# Substitutions in an antibody Fv against a Bacteroides HicA toxin

The surface this antibody covers is a stretch of beta sheet rich in aromatic side chains, together with a small serine and glycine turn, a longer loop and one side of a helix. It belongs to the target, a type II toxin-antitoxin system HicA family toxin from Bacteroides. All structures and binding outcomes here come from computer prediction, and none has been measured.

Target sequence: MKYTEFHRKITKNDWIFSHASGSHYFYKKEIKDKKGKVIEVIYSPPVPYHGAKEMPEPLRRAIARDMNLR

Starting Fv: VH: QVQLVQSGAEVKKPGSSVKVSCKASGGTFGDDEIHWVRQAPGQGLEWMGEIIPALDRIDYNQRFKGRVTITADESTSTAYMELSSLRSEDTAVYYCARRNSDSYGSYFDIWGQGTLVTVSS VL: DIVMTQTPLSLSVTPGQPASISCRSSQSLLFLYGSTYFHWYLQKPGQSPQLLIYEVSNRASGVPDRFSGSGSGTDFTLKISRVEAEDVGVYYCMQSTQRPETFGQGTKLEIK

The two are predicted to dock like this:
Amino acid sequence: MKYTEFHRKITKNDWIFSHASGSHYFYKKEIKDKKGKVIEVIYSPPVPYHGAKEMPEPLRRAIARDMNLR
Amino acid sequence: QVQLVQSGAEVKKPGSSVKVSCKASGGTFGDDEIHWVRQAPGQGLEWMGEIIPALDRIDYNQRFKGRVTITADESTSTAYMELSSLRSEDTAVYYCARRNSDSYGSYFDIWGQGTLVTVSS
Amino acid sequence: DIVMTQTPLSLSVTPGQPASISCRSSQSLLFLYGSTYFHWYLQKPGQSPQLLIYEVSNRASGVPDRFSGSGSGTDFTLKISRVEAEDVGVYYCMQSTQRPETFGQGTKLEIK
Repeated sequence: MKYTEFHRKITKNDWIFSHASGSHYFYKKEIKDKKGKVIEVIYSPPVPYHGAKEMPEPLRRAIARDMNLR
Repeated sequence: QVQLVQSGAEVKKPGSSVKVSCKASGGTFGDDEIHWVRQAPGQGLEWMGEIIPALDRIDYNQRFKGRVTITADESTSTAYMELSSLRSEDTAVYYCARRNSDSYGSYFDIWGQGTLVTVSS
Repeated sequence: DIVMTQTPLSLSVTPGQPASISCRSSQSLLFLYGSTYFHWYLQKPGQSPQLLIYEVSNRASGVPDRFSGSGSGTDFTLKISRVEAEDVGVYYCMQSTQRPETFGQGTKLEIK
């Protein structure tokens, strides 16, 4: 899976871009109550971005597990 | 080889807006980061924000307080930067710059030629 | 924001002599998950900036070996072993460790 494809998958799983540091991107997920009020914010591990390059499969699996990606 | 070609110089009045274009050729426009950096006359460089078209990902420098809008059109390989509510201190050369998404570093490897925007009454 | 402070702000150098430019960051640029994202750019008169040194010490393609970069944490140095006429312009340091990316104020190099 390419880095571009993986980062698209992150946003499809309701993660929102938070900030970047160098070539690493950080995402957040807002946890809301029944009325839609934000009650908690969860931050991702750092996710590297190298465009169209293939992402190493061990790295992809580890991050996908940590971020609970489908 | 990648090139970034910007739109021509503009003269604007205070309170108006300017939209500068940056056309990329010879690269993977959608996957690259396109950044905007400005340089006031006799001054240093100031980062304004960036876009990754393939991710629909945009990030702004908070110093512009929502006055900057960055967009892209993948069909024409063109990025745009619009600065609204112009002030005289916005007089500067505006550069687009690429961070090659395939690189291992986080640096700007290709710069556009710059676009002079003059804001005067 | 990380403030990048360059010294000196201008240099006047006899051709063939060495030059040294310092850049200090207001915070450490050590990044636990990657390289030190600190870079040098040269803006020649009437031109756009061009990459000179990336990630502290790596010369960009086509940059002569008389240019070298060093440093870590908060203190960084660009050295030119023998200044040539084509080296005139403004040198900028930059960090991309923390958003917003920030530049030093520039060092103007001139030939005596």

Residues are numbered sequentially along each chain, without an antibody numbering scheme. At the start, heavy-chain CDR-H1 and CDR-H2 cover target Phe17, Tyr25 and Tyr49 and reach the helix at Thr4, His7 and Arg8. CDR-H3 lies between target Gly22 and the loop around His50, while the light chain meets target Ala20 to His24 and Pro46. Each mutant is made from and compared with the template, meaning the best design so far.

1. The first substitution is light-chain serine 96 to asparagine, in CDR-L3, where the serine's backbone hydrogen-bonds to the backbone of target Gly22. The modelled interface improves, and this mutant becomes the template. Asn96 makes the same bond, which needs no particular side chain, so the contacts do not explain the gain.

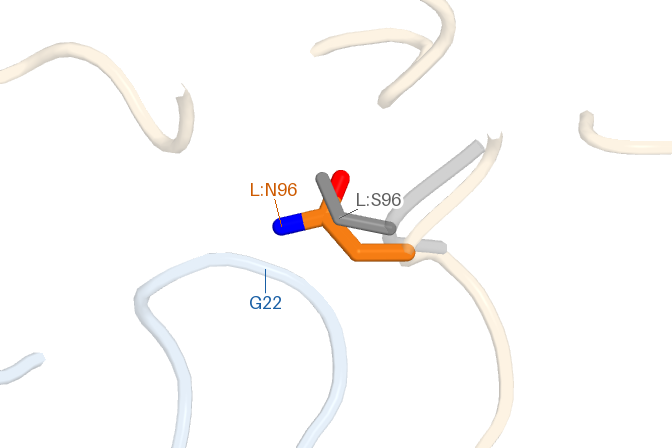
Light-chain serine 96 to asparagine beside target Gly22, with the old side chain gray, the new one orange and the target blue. Dashes in these pictures mark polar contacts in a single prediction; the description keeps to bonds found in a majority of the models.

2. In CDR-L1, light-chain tyrosine 33 changes to valine. The tyrosine rests against target Pro46, and its backbone hydrogen-bonds to target His24. This mutant is a far poorer predicted binder, so Tyr33 stays. No reliable placement on the target emerges. Aromatic rings stack well on proline, and a short, branched valine probably cannot reach it.

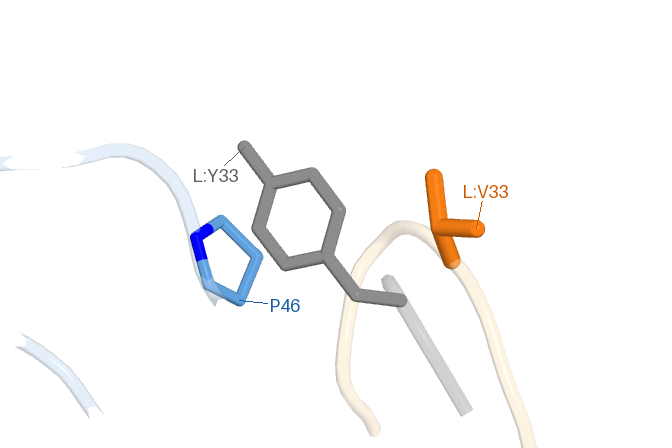
Light-chain tyrosine 33 to valine, overlaid on the template's pose, with target Pro46.

3. Heavy-chain serine 103 to aspartate alters a CDR-H3 residue that only grazes target His50 and Lys53 in this template. The mutant ranks lower and is set aside. Asp103 remains just as peripheral and forms no salt bridge with the lysine. A charge that finds no partner may be a liability, though the contacts show no clear cause.

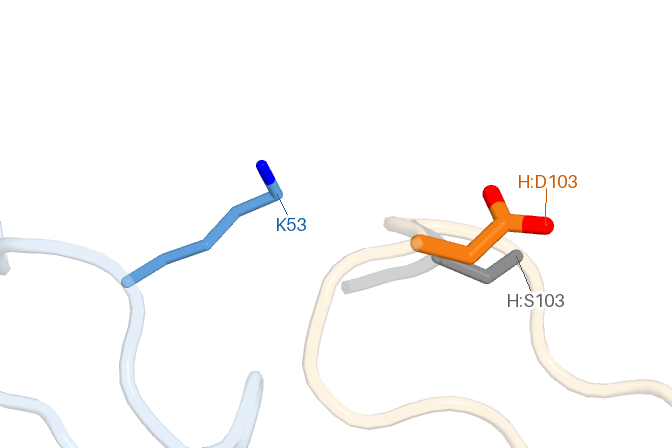
Heavy-chain serine 103 to aspartate, with target Lys53.

4. Heavy-chain aspartate 31, in CDR-H1, changes to phenylalanine. The aspartate hydrogen-bonds to target Thr4, bonds through its backbone to target Tyr49, and lies against Gly51 and Ala52 of the same loop. The modelled interface deteriorates sharply, and the template keeps Asp31. The mutant's binding position is uncertain. A bulky ring cannot accept the threonine's hydrogen bond as a carboxylate does, and it may crowd the loop.

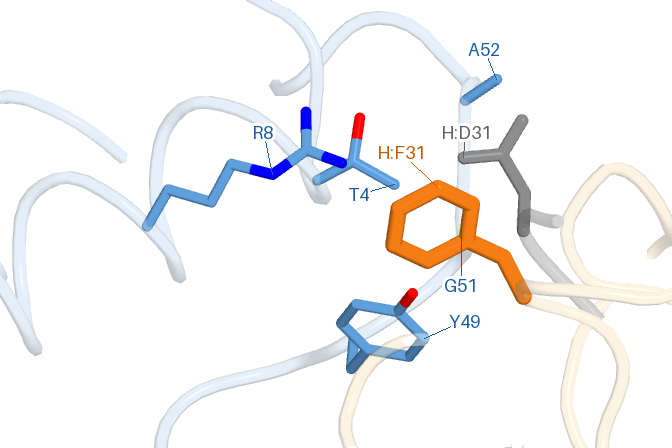
Heavy-chain aspartate 31 to phenylalanine, among target Thr4, Arg8, Tyr49, Gly51 and Ala52.

5. Next comes heavy-chain arginine 99 to glutamine, in CDR-H3. Here the arginine touches target Ser23 and hydrogen-bonds to the backbone of target Tyr49. The mutant scores far below the template and is dropped. It yields no dependable complex to inspect. Glutamine is shorter and neutral, so it may fail to span the gap between the target's loops or to support the shape of CDR-H3.

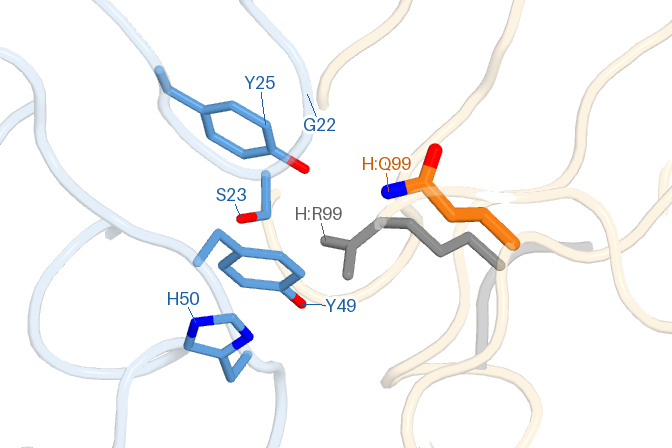
Heavy-chain arginine 99 to glutamine, overlaid on the template's pose, with target Gly22, Ser23, Tyr25, Tyr49 and His50.

6. Heavy-chain arginine 57 to leucine replaces a CDR-H2 side chain lying across target Phe17 and Tyr25. The modelled interaction gets stronger, and Leu57 joins light-chain Asn96 in the template. Leucine touches the same rings, and probably suits them because it offers a compact, uncharged surface. Target Tyr25 also gains contact with heavy-chain Glu33 and a hydrogen bond from heavy-chain Glu50, while light-chain Leu32 takes over from Tyr33 against target Pro46.

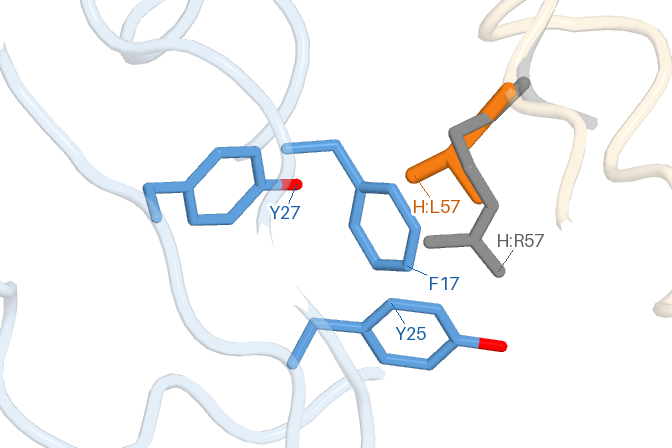
Heavy-chain arginine 57 to leucine, with target Phe17, Tyr25 and Tyr27.

7. Heavy-chain aspartate 31, still bonded to target Thr4 and Tyr49, now changes to arginine. The mutant ranks far lower, leaving the template as it is. The prediction does not settle on a bound arrangement. A long, positive side chain plausibly fits badly where a short, negative one sat, especially with target Arg8 nearby.

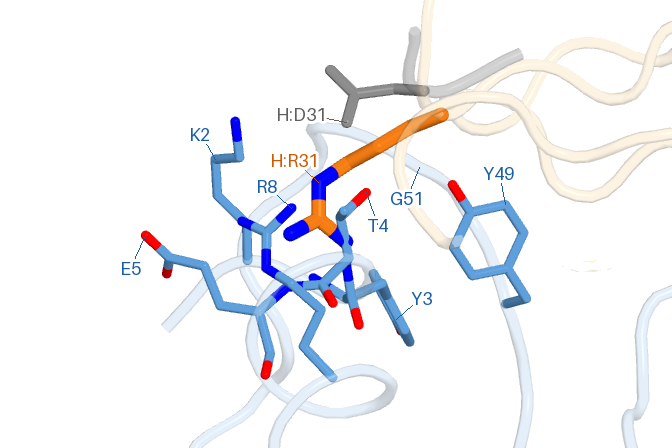
Heavy-chain aspartate 31 to arginine, overlaid on the template's pose, with target residues including Lys2, Thr4, Arg8 and Tyr49.

8. In CDR-H3, heavy-chain serine 101 changes to proline. The serine only brushes the target loop from His50 to Lys53. The two designs score about level, and the template retains serine. The backbone of Pro101 gains a hydrogen bond to target His50 while that of heavy-chain Ser103 loses its own, so the changes may simply cancel.

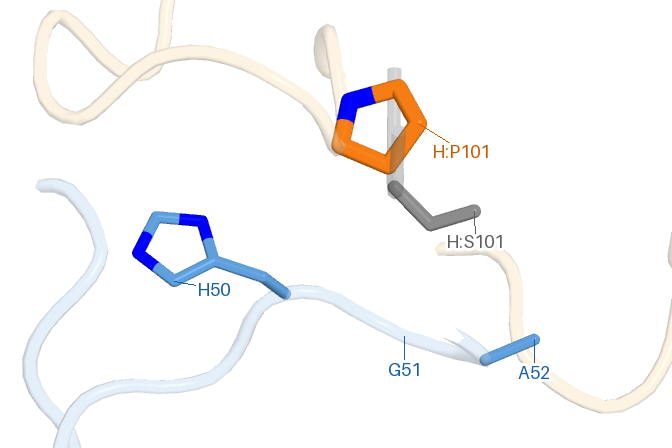
Heavy-chain serine 101 to proline, with target His50, Gly51 and Ala52.

9. Heavy-chain aspartate 59 to serine shortens a CDR-H2 residue that leans on target Phe17. The result is a poorer predicted binder, and Asp59 stays. Ser59 still meets the ring, but heavy-chain Glu33 no longer rests on target Tyr25, and heavy-chain Arg99 loses touch with target Ser23 and Tyr49. The smaller residue may support its surroundings less well, although it is unclear which loss matters.

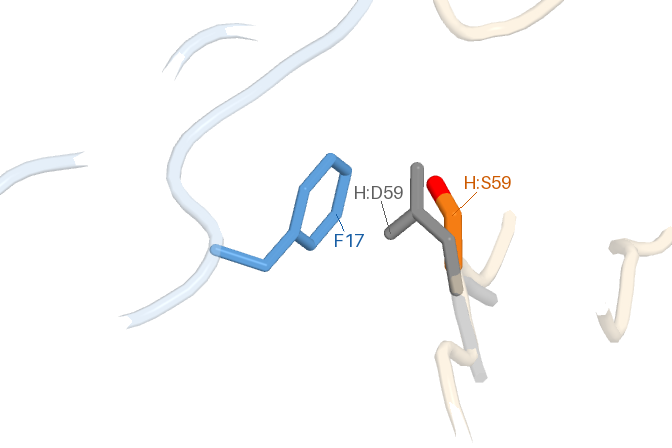
Heavy-chain aspartate 59 to serine, with target Phe17.

10. Heavy-chain leucine 57, seated on target Phe17 and Tyr25, changes to tyrosine. The modelled interaction gets much weaker, so leucine remains. Tyr57 touches the same target residues, and the contacts alone do not account for the drop. Its rigid ring may fit this patch less comfortably: an aromatic surface does not always favor an aromatic partner.

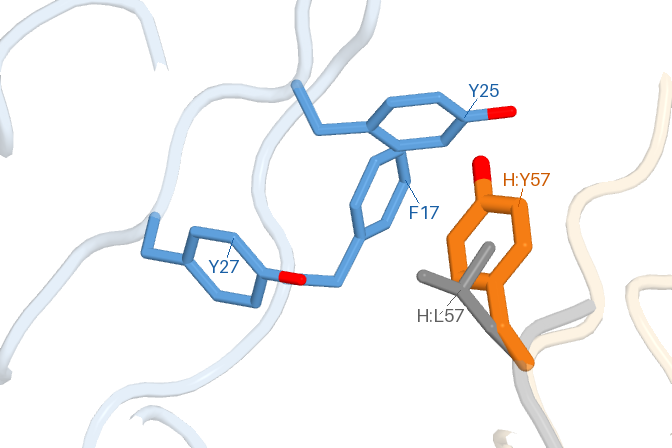
Heavy-chain leucine 57 to tyrosine, with target Phe17, Tyr25 and Tyr27.

11. The neighbouring heavy-chain isoleucine 58, which has only marginal contact with target Phe17, changes to leucine. The ranking hardly moves, and the substitution is not carried forward. Leu58 is equally remote from the target. Exchanging similar hydrophobic residues at the fringe probably leaves the binding surface intact.

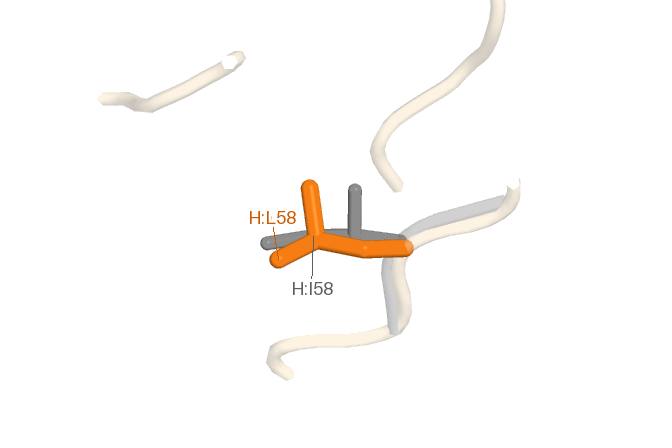
Heavy-chain isoleucine 58 to leucine, with no target residue close enough to draw.

12. Heavy-chain aspartate 31 to tyrosine again replaces the residue that bonds to target Thr4 and Tyr49 beside Gly51 and Ala52. This mutant scores far below the template and is discarded. Its placement is too uncertain to assign contacts. With phenylalanine, arginine and tyrosine all faring alike, the site appears to need aspartate's small size, its carboxylate or both.

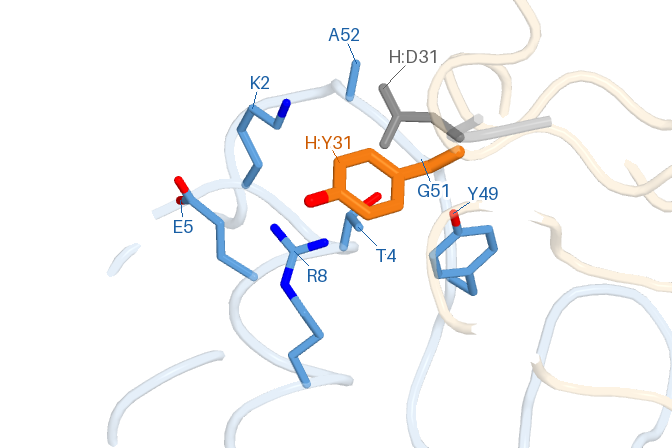
Heavy-chain aspartate 31 to tyrosine, overlaid on the template's pose, with target residues including Thr4, Arg8, Tyr49 and Ala52.

13. Heavy-chain leucine 57 to lysine puts a flexible, charged side chain where leucine covers target Phe17 and Tyr25. The modelled interface deteriorates greatly, and the template is unchanged. No trustworthy bound structure results. Burying an amine on this patch is probably costly. The original arginine does hold a position here, perhaps because its flat, delocalized charged group lies against rings more easily.

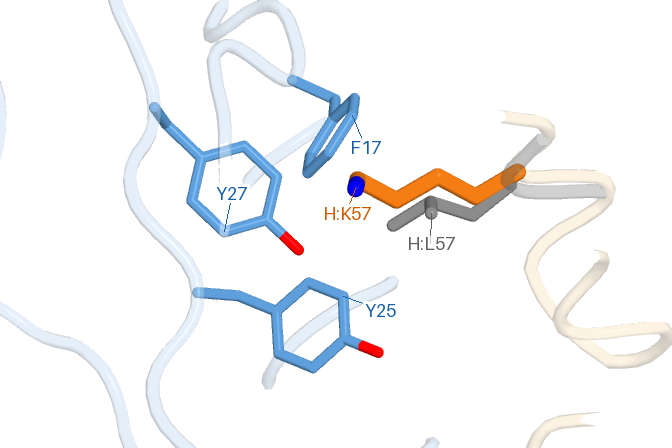
Heavy-chain leucine 57 to lysine, overlaid on the template's pose, with target Phe17, Tyr25 and Tyr27.

14. Heavy-chain aspartate 59, next to target Phe17, changes to methionine. Predicted binding is about the same, so the template keeps aspartate. Met59 reaches target Ala20 as well as Phe17, and light-chain Arg99 leaves Ala20 to bond with the backbone of target Gly22. Heavy-chain Thr28 and Ser101 pick up target Ala52 and His50 respectively, while heavy-chain Arg99 loses target Ser23 and Tyr49. Alongside the serine mutant, this suggests that sufficient size matters more than charge at position 59.

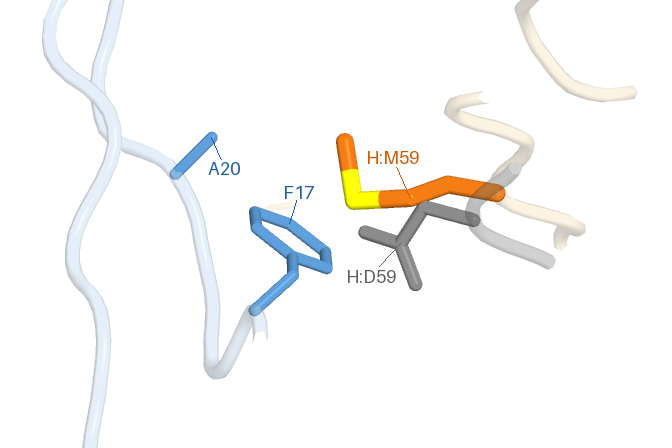
Heavy-chain aspartate 59 to methionine, with target Phe17 and Ala20.

15. Heavy-chain leucine 57 to tryptophan brings the largest side chain to the contact with target Phe17 and Tyr25. The mutant ranks far lower, and Leu57 stays. Trp57 keeps those partners and extends to target His19, so touching more of the target is no guarantee of a gain. As with tyrosine, a large, rigid ring is probably the less suitable shape.

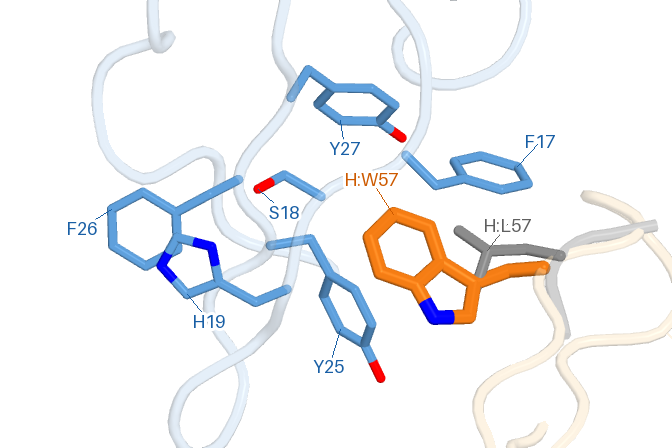
Heavy-chain leucine 57 to tryptophan, with target residues including Phe17, His19, Tyr25 and Tyr27.

16. Heavy-chain asparagine 100, a CDR-H3 residue with no persistent target contact, changes to tyrosine. This mutant is a better predicted binder and becomes the template. Tyr100 has no lasting contact either. Heavy-chain Asp31 now nestles against target Thr4, while heavy-chain Arg99 loses its bond to target Tyr49, heavy-chain Tyr104 leaves target His50, and light-chain Leu32 leaves target Pro46. These shifts do not readily explain the gain, which may come indirectly from the shape of CDR-H3.

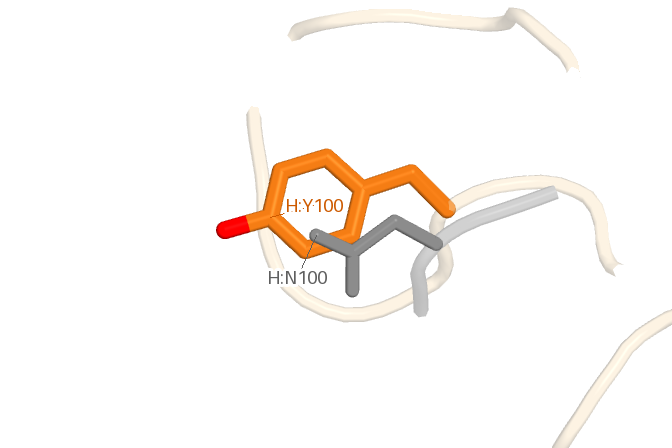
Heavy-chain asparagine 100 to tyrosine, with no target residue close enough to draw.

17. In CDR-H1, heavy-chain glutamate 33 changes to phenylalanine. The glutamate hydrogen-bonds to target Tyr25 and lies against both Tyr25 and Tyr49. The modelled interaction becomes far weaker, so Glu33 is retained. Phe33 touches both rings but cannot make the hydrogen bond, a likely cause of the drop. Its bulk may also disturb its neighbours, since heavy-chain Asp31, Glu50 and Leu55 lose their close fit with target Thr4, Tyr25 and Arg8 respectively.

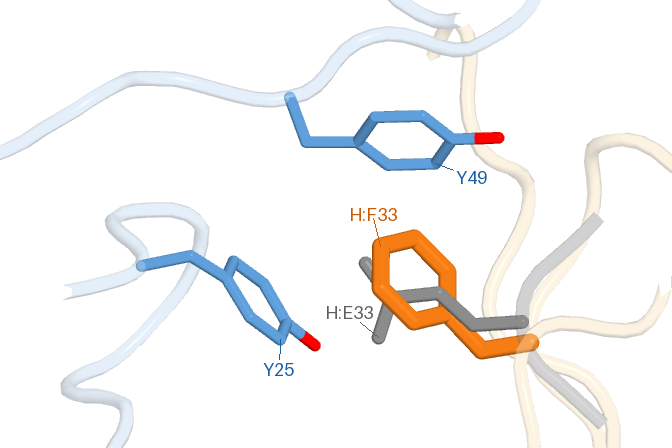
Heavy-chain glutamate 33 to phenylalanine, with target Tyr25 and Tyr49.

18. Heavy-chain isoleucine 52 to methionine alters a CDR-H2 residue that bridges target Tyr25 and Tyr49. The mutant scores far below the template and is not kept. Met52 touches only Tyr25. Heavy-chain Asp31 also sits less closely against target Thr4 and Ala52, as does heavy-chain Glu33 against target Tyr25. Branched isoleucine apparently fills this space in a way that flexible methionine does not, though both are hydrophobic.

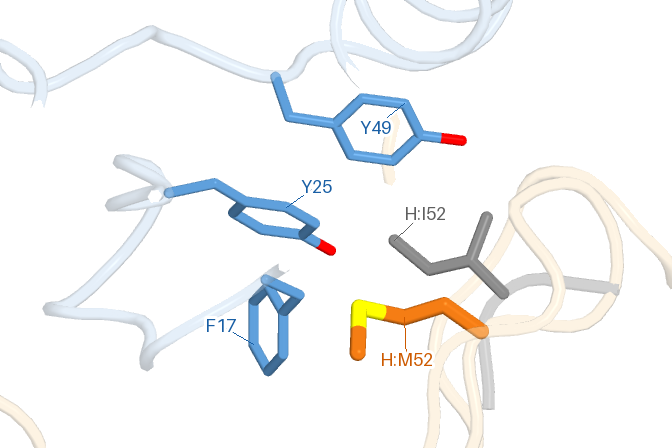
Heavy-chain isoleucine 52 to methionine, with target Phe17, Tyr25 and Tyr49.

The best design overall is mutant 16, which combines light-chain serine 96 to asparagine, heavy-chain arginine 57 to leucine and heavy-chain asparagine 100 to tyrosine. It ranks far higher than the starting Fv, and its interface is predicted with confidence.

Final Fv: VH: QVQLVQSGAEVKKPGSSVKVSCKASGGTFGDDEIHWVRQAPGQGLEWMGEIIPALDLIDYNQRFKGRVTITADESTSTAYMELSSLRSEDTAVYYCARRYSDSYGSYFDIWGQGTLVTVSS VL: DIVMTQTPLSLSVTPGQPASISCRSSQSLLFLYGSTYFHWYLQKPGQSPQLLIYEVSNRASGVPDRFSGSGSGTDFTLKISRVEAEDVGVYYCMQNTQRPETFGQGTKLEIK

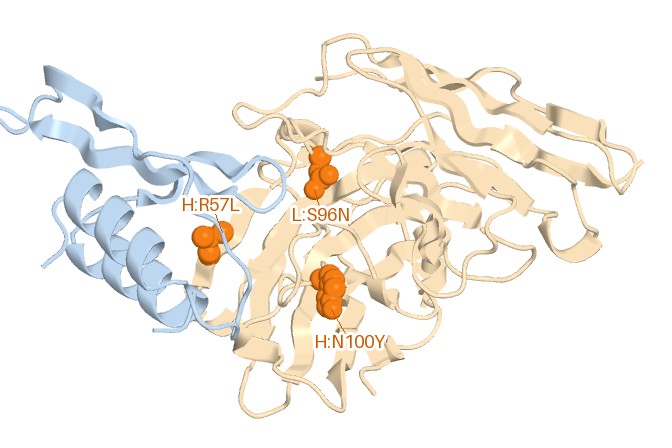
The whole final complex, with the target pale blue, the binder pale orange and the side chains that differ from the start as orange spheres.

Against this target, the predictions favor a close fit around Phe17, Tyr25 and Tyr49. That means compact, branched hydrophobic residues at heavy-chain Ile52 and Leu57, with heavy-chain Glu33 and Glu50 hydrogen-bonding to target Tyr25. They also favor the short, acidic heavy-chain Asp31 beside target Thr4 and the aromatic light-chain Tyr33 against target Pro46, while the CDR-L3 backbone holds target Ser21 and Gly22. Light-chain Asn96 and heavy-chain Arg99 and Tyr100 are preferred too, for reasons that direct contacts do not settle.

On the heavy chain, the predictions argue against large residues at 31, aromatic rings or lysine at 57, phenylalanine at 33, methionine at 52 and glutamine at 99, and less strongly against serine at 59 and aspartate at 103. On the light chain, they disfavor valine at 33. Across the target's aromatic patch, they favor side chains that match its shape and preserve its hydrogen bonds over those that simply add bulk.